Sequence variants of a minibinder against an immunity protein

The target was immunity protein 50 of a polymorphic toxin system.

Target sequence: MRLPLWPELTALYETPPDLSSCPLYYVHVDERDTSVTLGFETARLPDRPRAEWVGKRYDTVRFFVVFTGVDELRITGIAAEPPDARDRTVRVVVADTGRQQVSVAGESRSISFSAATSAVTRSRVYLQGSP

Starting binder sequence: LRELIEEVRRAAESLGRTFPRVELEVEVSGLSGDSPILLVVVRKVAADGKPRGYGVEIDMSRISDRELARELLEETIEILRELREEIEEAYRRR

Computed backbone of the complex, before any changes:
């Protein structure tokens, strides 16, 4: 199994977090531009924080993965049901064709698609315990 | 944020009321009860069998960063407005 390499994550972490271990809090599907955006968070603090994060109080890193050139989009189940919407597992693998095969598996809803490219964007830090 | 969430709900539900289910399927769920998840799905039920649409799911319980939450909700509202305009234009051409 080959995993995609995202420069934005490899810049932050010596060993980037596995997306399957990152809570998924945002799903955006837009067939008008053939894109899917997934928003993740992780409690793994960066090994190499960005300069603007140094000195800030935070316990969480958030980032988005934007997939473009999306094909073969399949969505089953529509209802979001707590808490299982927060326990979905995301897998991304690079297929022999070079395309990225993505699955978002949950108890009530699943999403799968093939993407030509992906990128990590909009990384941010925050303190989850703050009101 | 409550006002933005309500604006999202109104925009999505207005789409469902304006266009028949045959050509458009709209689902808005979450946040109307105690669920922390906002789900908006706008999906065109295409006669050619191809799904076309837009969907967003936001776990509002995990977005304590109010600036991020506002950005995501405002983006959703703008996209719903764009979808409405696109669908209305398609109706006029028929």
């Amino acid at each position: 199994m080959r995993l995609p390499l995202w420069p934005e994550l490899t810049a932050l972490y010596e060993t980037p977090p596995d997306l399957s271990s990152c809570p998924l809090y945002y799903v955006h599907v837009d067939e008008r531009d053939t894109s899917v955006t997934l928003g993740f968070e992780t409690a793994r603090l960066p090994d190499r924080p960005r300069a603007e994060w140094v000195g800030k109080r935070y316990d969480t890193v958030r980032f988005f993965v934007v997939f473009t050139g999306v094909d073969e989009l399949r969505i089953t189940g529509i209802a979001a049901e707590p808490p299982d919407a927060r326990d979905r597992t995301v897998r991304v693998v690079v297929a022999d064709t070079g395309r990225q095969q993505v699955s978002v598996a949950g108890e009530s809803r699943s999403i799968s698609f093939s993407a030509a490219t992906s990128a990590v964007t909009r990384s941010r830090v925050y303190l989850q315990g703050s009101p | 944020l409550r006002e933005l969430i309500e604006e999202v709900r109104r925009a999505a539900e207005s789409l469902g009321r304006t266009f028949p289910r045959v050509e458009l399927e709209v689902e808005v769920s979450g946040l109307s009860g105690d669920s922390p998840i906002l789900l908006v799905v706008v999906r065109k039920v295409a006669a050619d069998g191809k799904p076309r649409g837009y969907g967003v799911e936001i776990d509002m319980s995990r977005i304590s960063d109010r600036e991020l939450a506002r950005e995501l909700l405002e983006e959703t509202i703008e996209i719903l407005r764009e979808l409405r305009e696109e669908i209305e234009e398609a109706y006029r051409r028929r």

All structures and binding outcomes here were computed rather than measured.

The first mutant had arginine in place of Glu27 on strand 1 and leucine in place of Gly53 on strand 3, and was predicted to bind more strongly than the start. Arg27 hydrogen-bonded to the backbone of target Ile78. Leu53 kept glycine's backbone bonds to target Glu31 and added side-chain packing against the target's Val29, Glu31, Ile75 and Ile78. Covering that largely hydrophobic patch plausibly helped, though neither replacement was tested alone. Both entered the parent sequence, the best design so far, on which the next mutant was built.

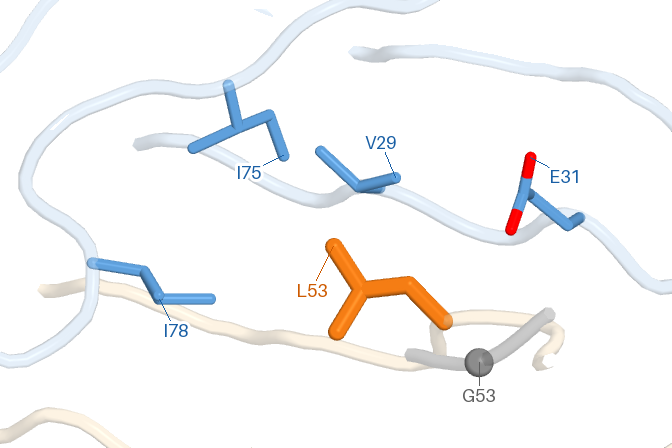
Leucine (orange) in place of Gly53 (gray), with target Val29, Glu31, Ile75 and Ile78 (blue). The close-ups each come from a single predicted structure, whose polar contacts are dashed; the text counts only contacts that most of the models share.

With methionine in place of Arg27 and tryptophan in place of loop residue Ser61, the binder matched the parent sequence in predicted affinity. Met27 traded a hydrogen bond for packing against target Ile78 and Ala79, while Trp61 lost serine's hydrogen bond to target Arg86. The packing may have offset the polar losses. Neither replacement was kept.

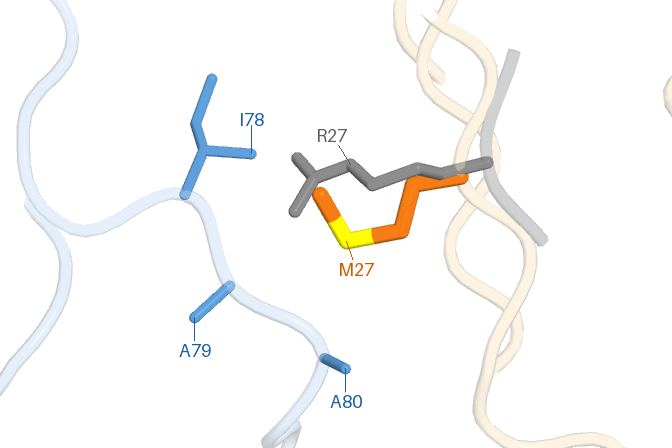
Methionine in place of Arg27, with target Ile78, Ala79 and Ala80.

Once leucine stood in place of Gly55 on strand 3 and glycine in place of loop residue Ser64, computed affinity was higher. Leu55 retained the backbone pairing with target Val29 and also rested against it, probably burying surface that glycine left open. Gly64 gave up a hydrogen bond to the backbone of target Gly129, and binder Tyr54 gained one to target His28. Both replacements went forward, their contributions unresolved.

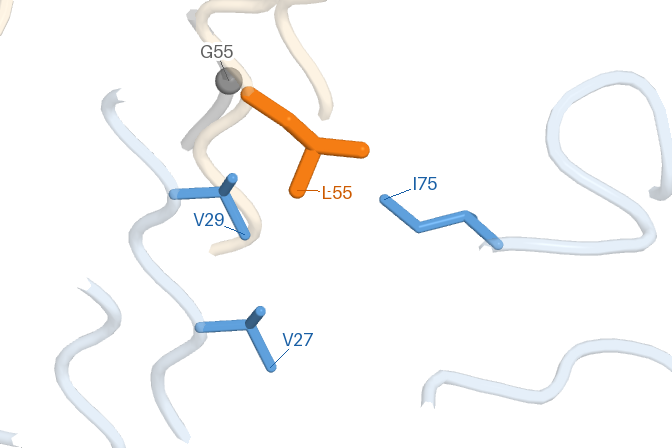
Leucine in place of Gly55, with target Val27, Val29 and Ile75.

According to the model, glycine in place of loop residue Arg21 and glutamate in place of Leu39 on strand 2 probably enhanced recognition of the target. Position 21 made no lasting target contact in either form. Glu39 formed a salt bridge with target Arg109, which leucine had only grazed. The charges suited each other, but the paired change could not establish that as the cause. Both were kept.

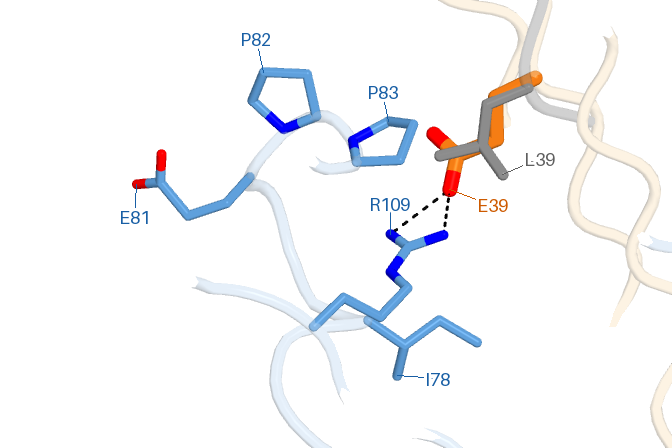
Glutamate in place of Leu39, with target Ile78, Pro82, Pro83 and Arg109.

The mutant with lysine in place of Leu68 on helix 2 was predicted to bind far more weakly than the parent sequence. Leucine had nestled against target Tyr25, Phe64 and Arg124. Lysine kept only the Phe64 packing and brought a positive charge near target Arg122 and Arg124. Lost hydrophobic contact and repulsion likely acted together, and Leu68 stayed.

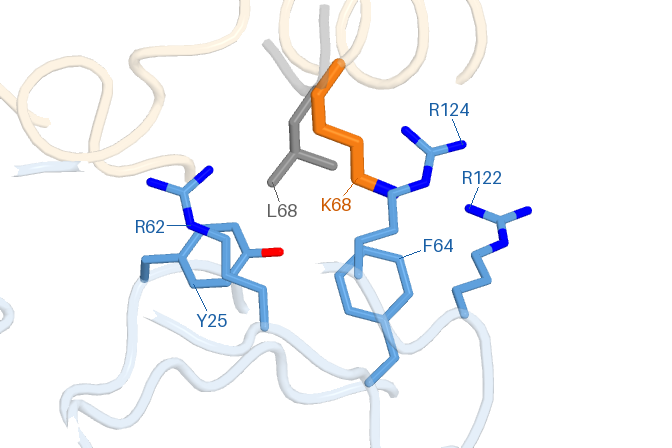
Lysine in place of Leu68, with target Tyr25, Phe64, Arg122 and Arg124.

With methionine in place of Ile58 on strand 3 and phenylalanine in place of Leu72 on helix 2, the binder suffered a large loss in predicted affinity. Both positions still touched target Tyr26, and position 72 still reached target Phe64, but binder residues 63 to 65 lost their backbone hydrogen bonds to target Arg62 and Tyr126. Perhaps the longer or bulkier side chains shifted that loop. The pair was dropped.

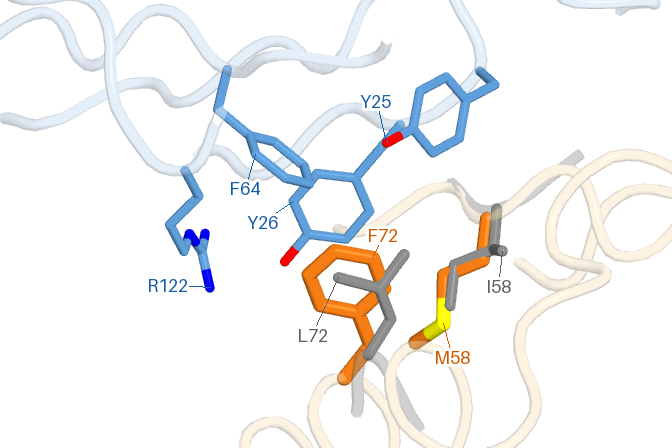
Methionine in place of Ile58 and phenylalanine in place of Leu72, with target Tyr25, Tyr26 and Phe64.

When alanine went in place of Val56 on strand 3, computed affinity was essentially unchanged. Valine had leaned on target Tyr26 and His28, whereas alanine only brushed target Val27. That packing apparently contributed little. The parent sequence kept valine.

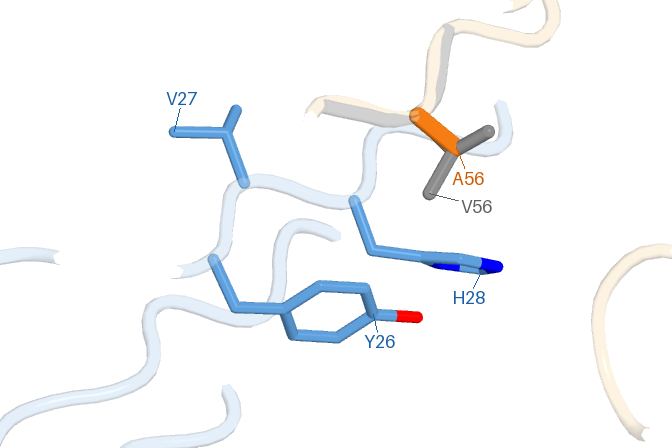
Alanine in place of Val56, with target Tyr26, Val27 and His28.

In the model, leucine in place of Ile58 and methionine in place of Glu71 on helix 2 probably left recognition intact. Leu58 preserved the contact with target Tyr26. Met71 exchanged salt bridges to target Arg122 and Arg124 for packing against target Phe64 and Arg122, while binder Asp65 picked up a bridge to that Arg124, possibly compensating. Neither replacement was adopted.

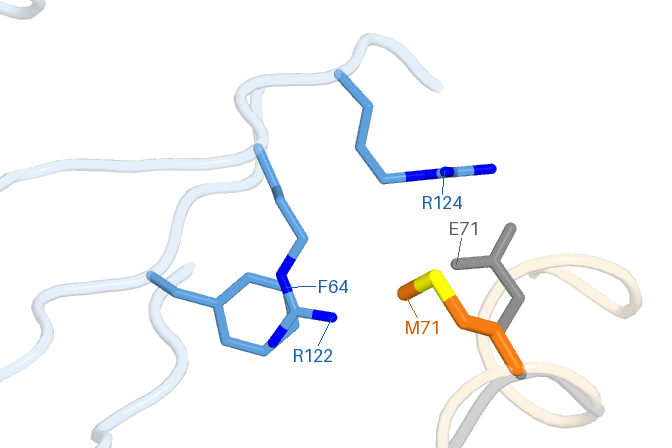
Methionine in place of Glu71, with target Phe64, Arg122 and Arg124.

The mutant with tyrosine in place of loop residue Asp65 was predicted to bind more weakly than the parent sequence. The ring lay against target Tyr126 and Ser130, but the backbone hydrogen bonds from binder residues 63 to 65 to target Arg62 and Tyr126 disappeared. The loop's fit seemingly mattered more than extra aromatic surface, and Asp65 remained.

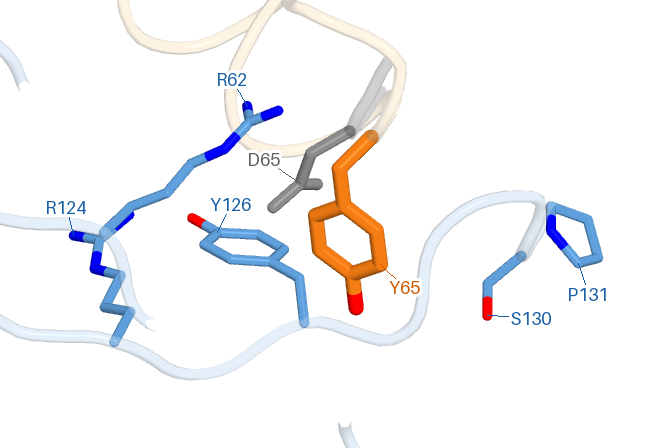
Tyrosine in place of Asp65, with target Arg62, Tyr126 and Ser130.

With glutamine in place of Leu72 and arginine in place of Glu75, both on helix 2, the binder lost predicted affinity. Gln72 still touched target Tyr26 and hydrogen-bonded to it, but no longer reached target Phe64. The charge reversal at 75 removed a salt bridge to target Arg122 and left no stable contact. Either loss could have been responsible, and both replacements were discarded.

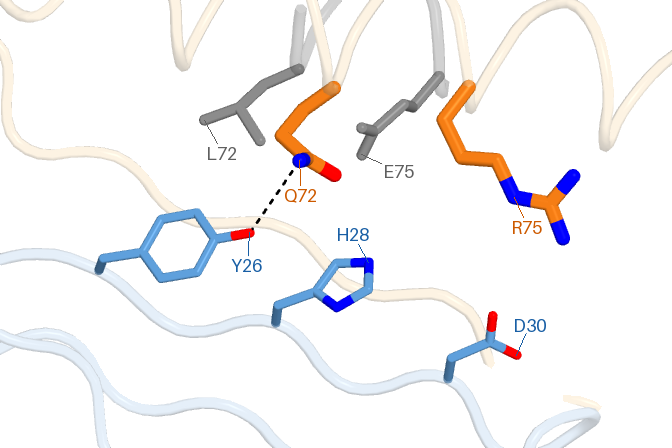
Glutamine in place of Leu72 and arginine in place of Glu75, with the old binder overlaid on the new pose beside target Tyr26, His28 and Asp30.

Once leucine stood in place of Gly64 and arginine in place of Leu68, computed affinity was lower. Leu64 touched target Gln128 but lost the backbone bond to target Tyr126. Arg68, like lysine earlier, put positive charge beside target Arg122 and Arg124, although it hydrogen-bonded to target Tyr25 and the Arg122 backbone. Those bonds may explain why the drop was smaller than with lysine. Neither replacement was kept.

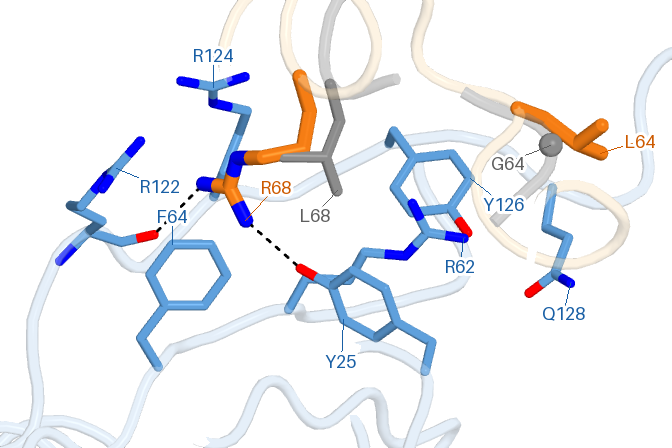
Leucine in place of Gly64 and arginine in place of Leu68, with target Tyr25, Arg122, Arg124, Tyr126 and Gln128.

According to the model, valine in place of both Leu53 on strand 3 and Leu83 on helix 2 probably impaired recognition. Val53 held the backbone bonds but no longer packed against target Glu31 and Ile78, and Val83 scarcely reached target Arg32. Valine was presumably too short at one or both sites, and the leucines stayed.

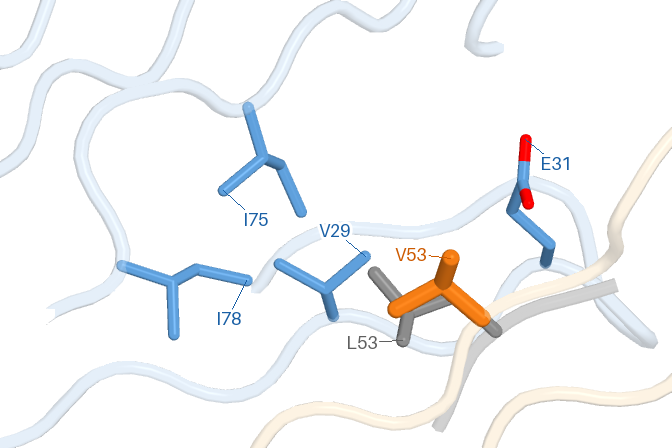
Valine in place of Leu53, with target Val29, Glu31, Ile75 and Ile78.

The mutant with tyrosine in place of Lys44 on strand 2 was predicted to bind more strongly than the parent sequence. Lysine had made no consistent target contact and tyrosine only skimmed target Arg32, so direct contacts did not explain the gain. Elsewhere, binder Leu55 reached target Ile78 and binder Asp65 formed a salt bridge with target Arg62, while binder Glu86 lost its bridge to target Arg32. The effect may have been indirect. Tyr44 was carried forward.

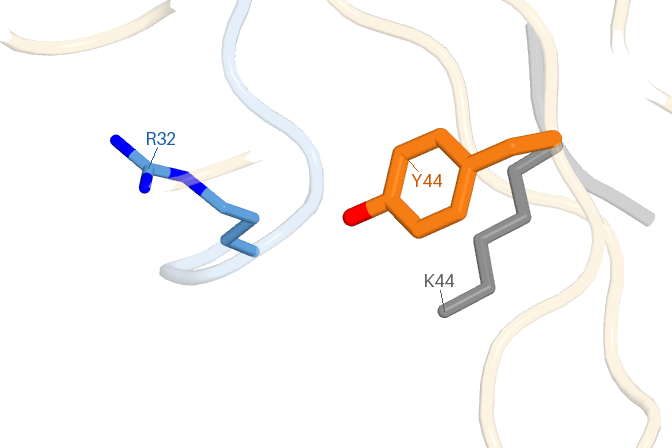
Tyrosine in place of Lys44, with target Arg32.

With methionine in place of Glu57 on strand 3 and isoleucine in place of Leu72, the binder stayed level with the parent sequence in predicted affinity. Met57 lost salt bridges to target Arg88 and Arg109 but kept its backbone pairing and lay against target Tyr26, Val27 and Ala85, perhaps an even trade. Ile72 touched target Tyr26 and Phe64 as leucine had. The parent sequence was retained.

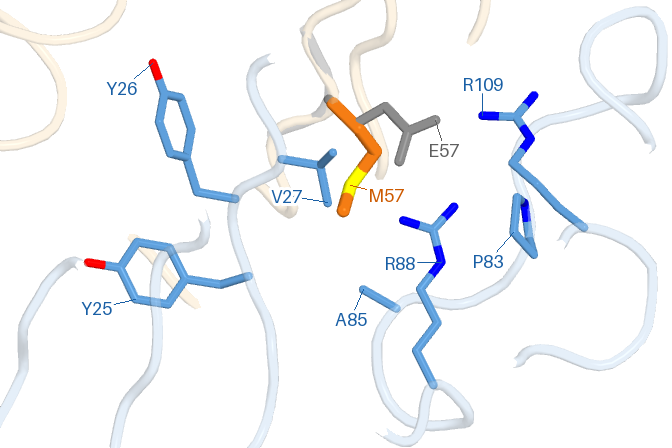
Methionine in place of Glu57, with target Tyr26, Val27, Ala85, Arg88 and Arg109.

When leucine went in place of Ile58 and glutamate in place of Ile79 on helix 2, computed affinity hardly moved. Leu58 again rested on target Tyr26. Glu79 kept isoleucine's contact with target His28 and added a hydrogen bond, but sat near the like-charged target Asp30, and binder Tyr54 lost its hold on that histidine. These effects may have cancelled, and neither replacement went forward.

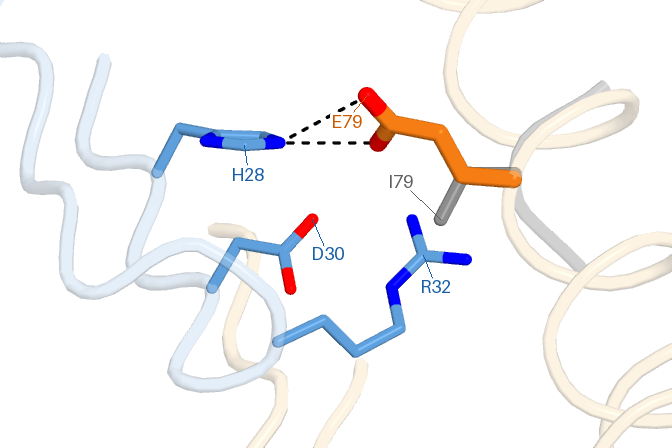
Glutamate in place of Ile79, with target His28, Asp30 and Arg32.

In the model, serine in place of Ile37 on strand 2 and isoleucine in place of Leu83 probably preserved recognition. Ser37 gave up packing against target Pro83 and Ala85, and Ile83 only grazed target Arg32. Both contacts therefore looked dispensable, which pointed to position 53 as the likelier cause of the double valine mutant's loss. Neither replacement was kept.

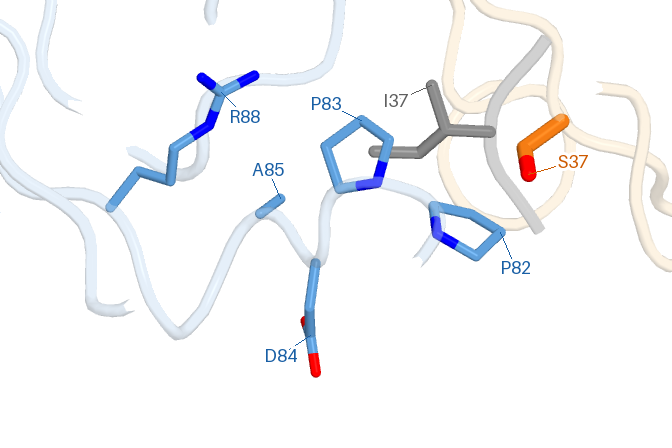
Serine in place of Ile37, with target Pro82, Pro83 and Ala85.

The mutant with aspartate in place of Glu39 and tryptophan in place of Tyr54 on strand 3 was predicted to bind on par with the parent sequence. Asp39 still bridged to target Arg109, and Trp54 reproduced tyrosine's hydrogen bond to target His28 and its packing against target His28 and Asp30. Similar chemistry apparently did the same job. The parent sequence stood.

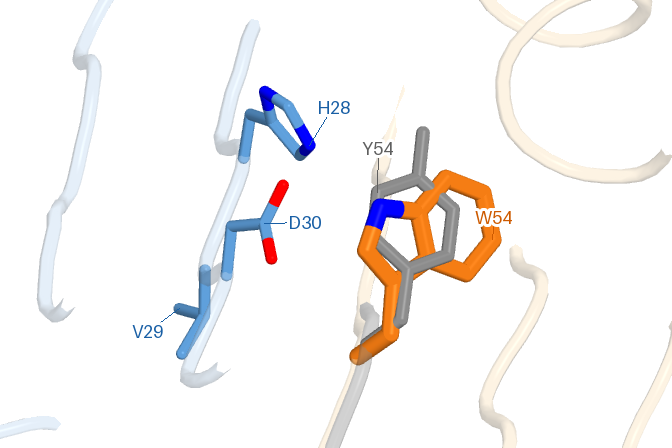
Tryptophan in place of Tyr54, with target His28, Val29 and Asp30.

With leucine back in place of Glu39, the binder had about the same predicted affinity as the parent sequence. The salt bridge to target Arg109 and the packing against target Pro83 both vanished, so neither seemed necessary here. The earlier gain might have owed something to Gly21, or the bridge might have mattered less by this stage. Glu39 stayed.

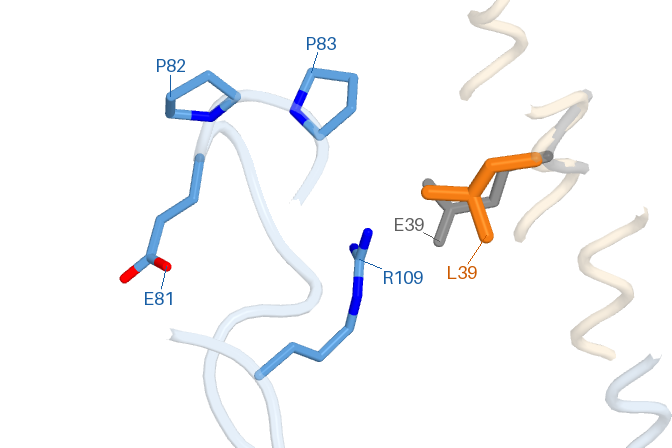
Leucine in place of Glu39, with target Pro82, Pro83 and Arg109.

Once valine stood in place of Leu24 on strand 1 and serine in place of Ile79, computed affinity was about the same. Position 24 had no persistent target contact either way. Ser79 largely lost isoleucine's packing against target His28, suggesting that this contact was a minor one. Neither replacement was adopted.

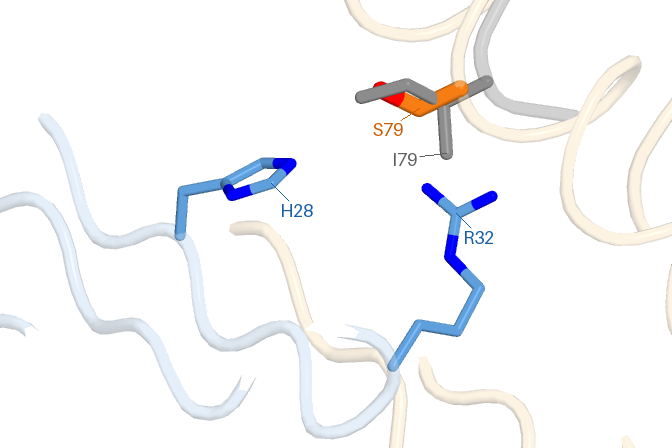
Serine in place of Ile79, with target His28 and Arg32.

The best design overall carried Gly21, Arg27, Glu39, Tyr44, Leu53, Leu55 and Gly64. It was predicted to bind far better than the start, with a confidently modelled interface.

Final binder sequence: LRELIEEVRRAAESLGRTFPGVELEVRVSGLSGDSPILEVVVRYVAADGKPRLYLVEIDMSRIGDRELARELLEETIEILRELREEIEEAYRRR

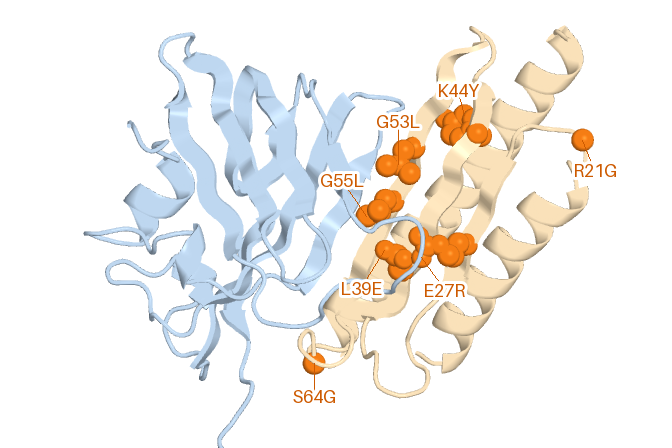
The whole final complex, with the target pale blue, the binder pale orange and side chains that differ from the start as orange spheres.

Taken together, the predictions favored a binder whose strand 3 paired its backbone at positions 53, 55, 57 and 59 with target Glu31, Val29, Val27 and Tyr25. The better designs had leucines at 53 and 55 covering the patch around target Val29 and Ile78, although each arrived with another replacement. On helix 2 they favored leucine at 68 and a medium aliphatic side chain at 72, facing target Tyr25, Tyr26 and Phe64, with isoleucine or leucine nearby at strand position 58. They also favored Gly64 and Asp65 in the binder loop whose backbone bonded to target Tyr126, and tyrosine over lysine at 44, for unclear reasons.

Acidic binder residues at 39, 57 and 71 complemented the target's arginines, but each gave way to a nonpolar residue in some mutant without predicted cost, and positions 37, 56 and 79 tolerated smaller side chains. The clearest things to avoid in the predictions were positive charge at 68, beside target Arg122 and Arg124, and tyrosine at 65. Paired replacements also cast doubt on valine at 53, methionine at 58, leucine at 64, phenylalanine or glutamine at 72, and arginine at 75.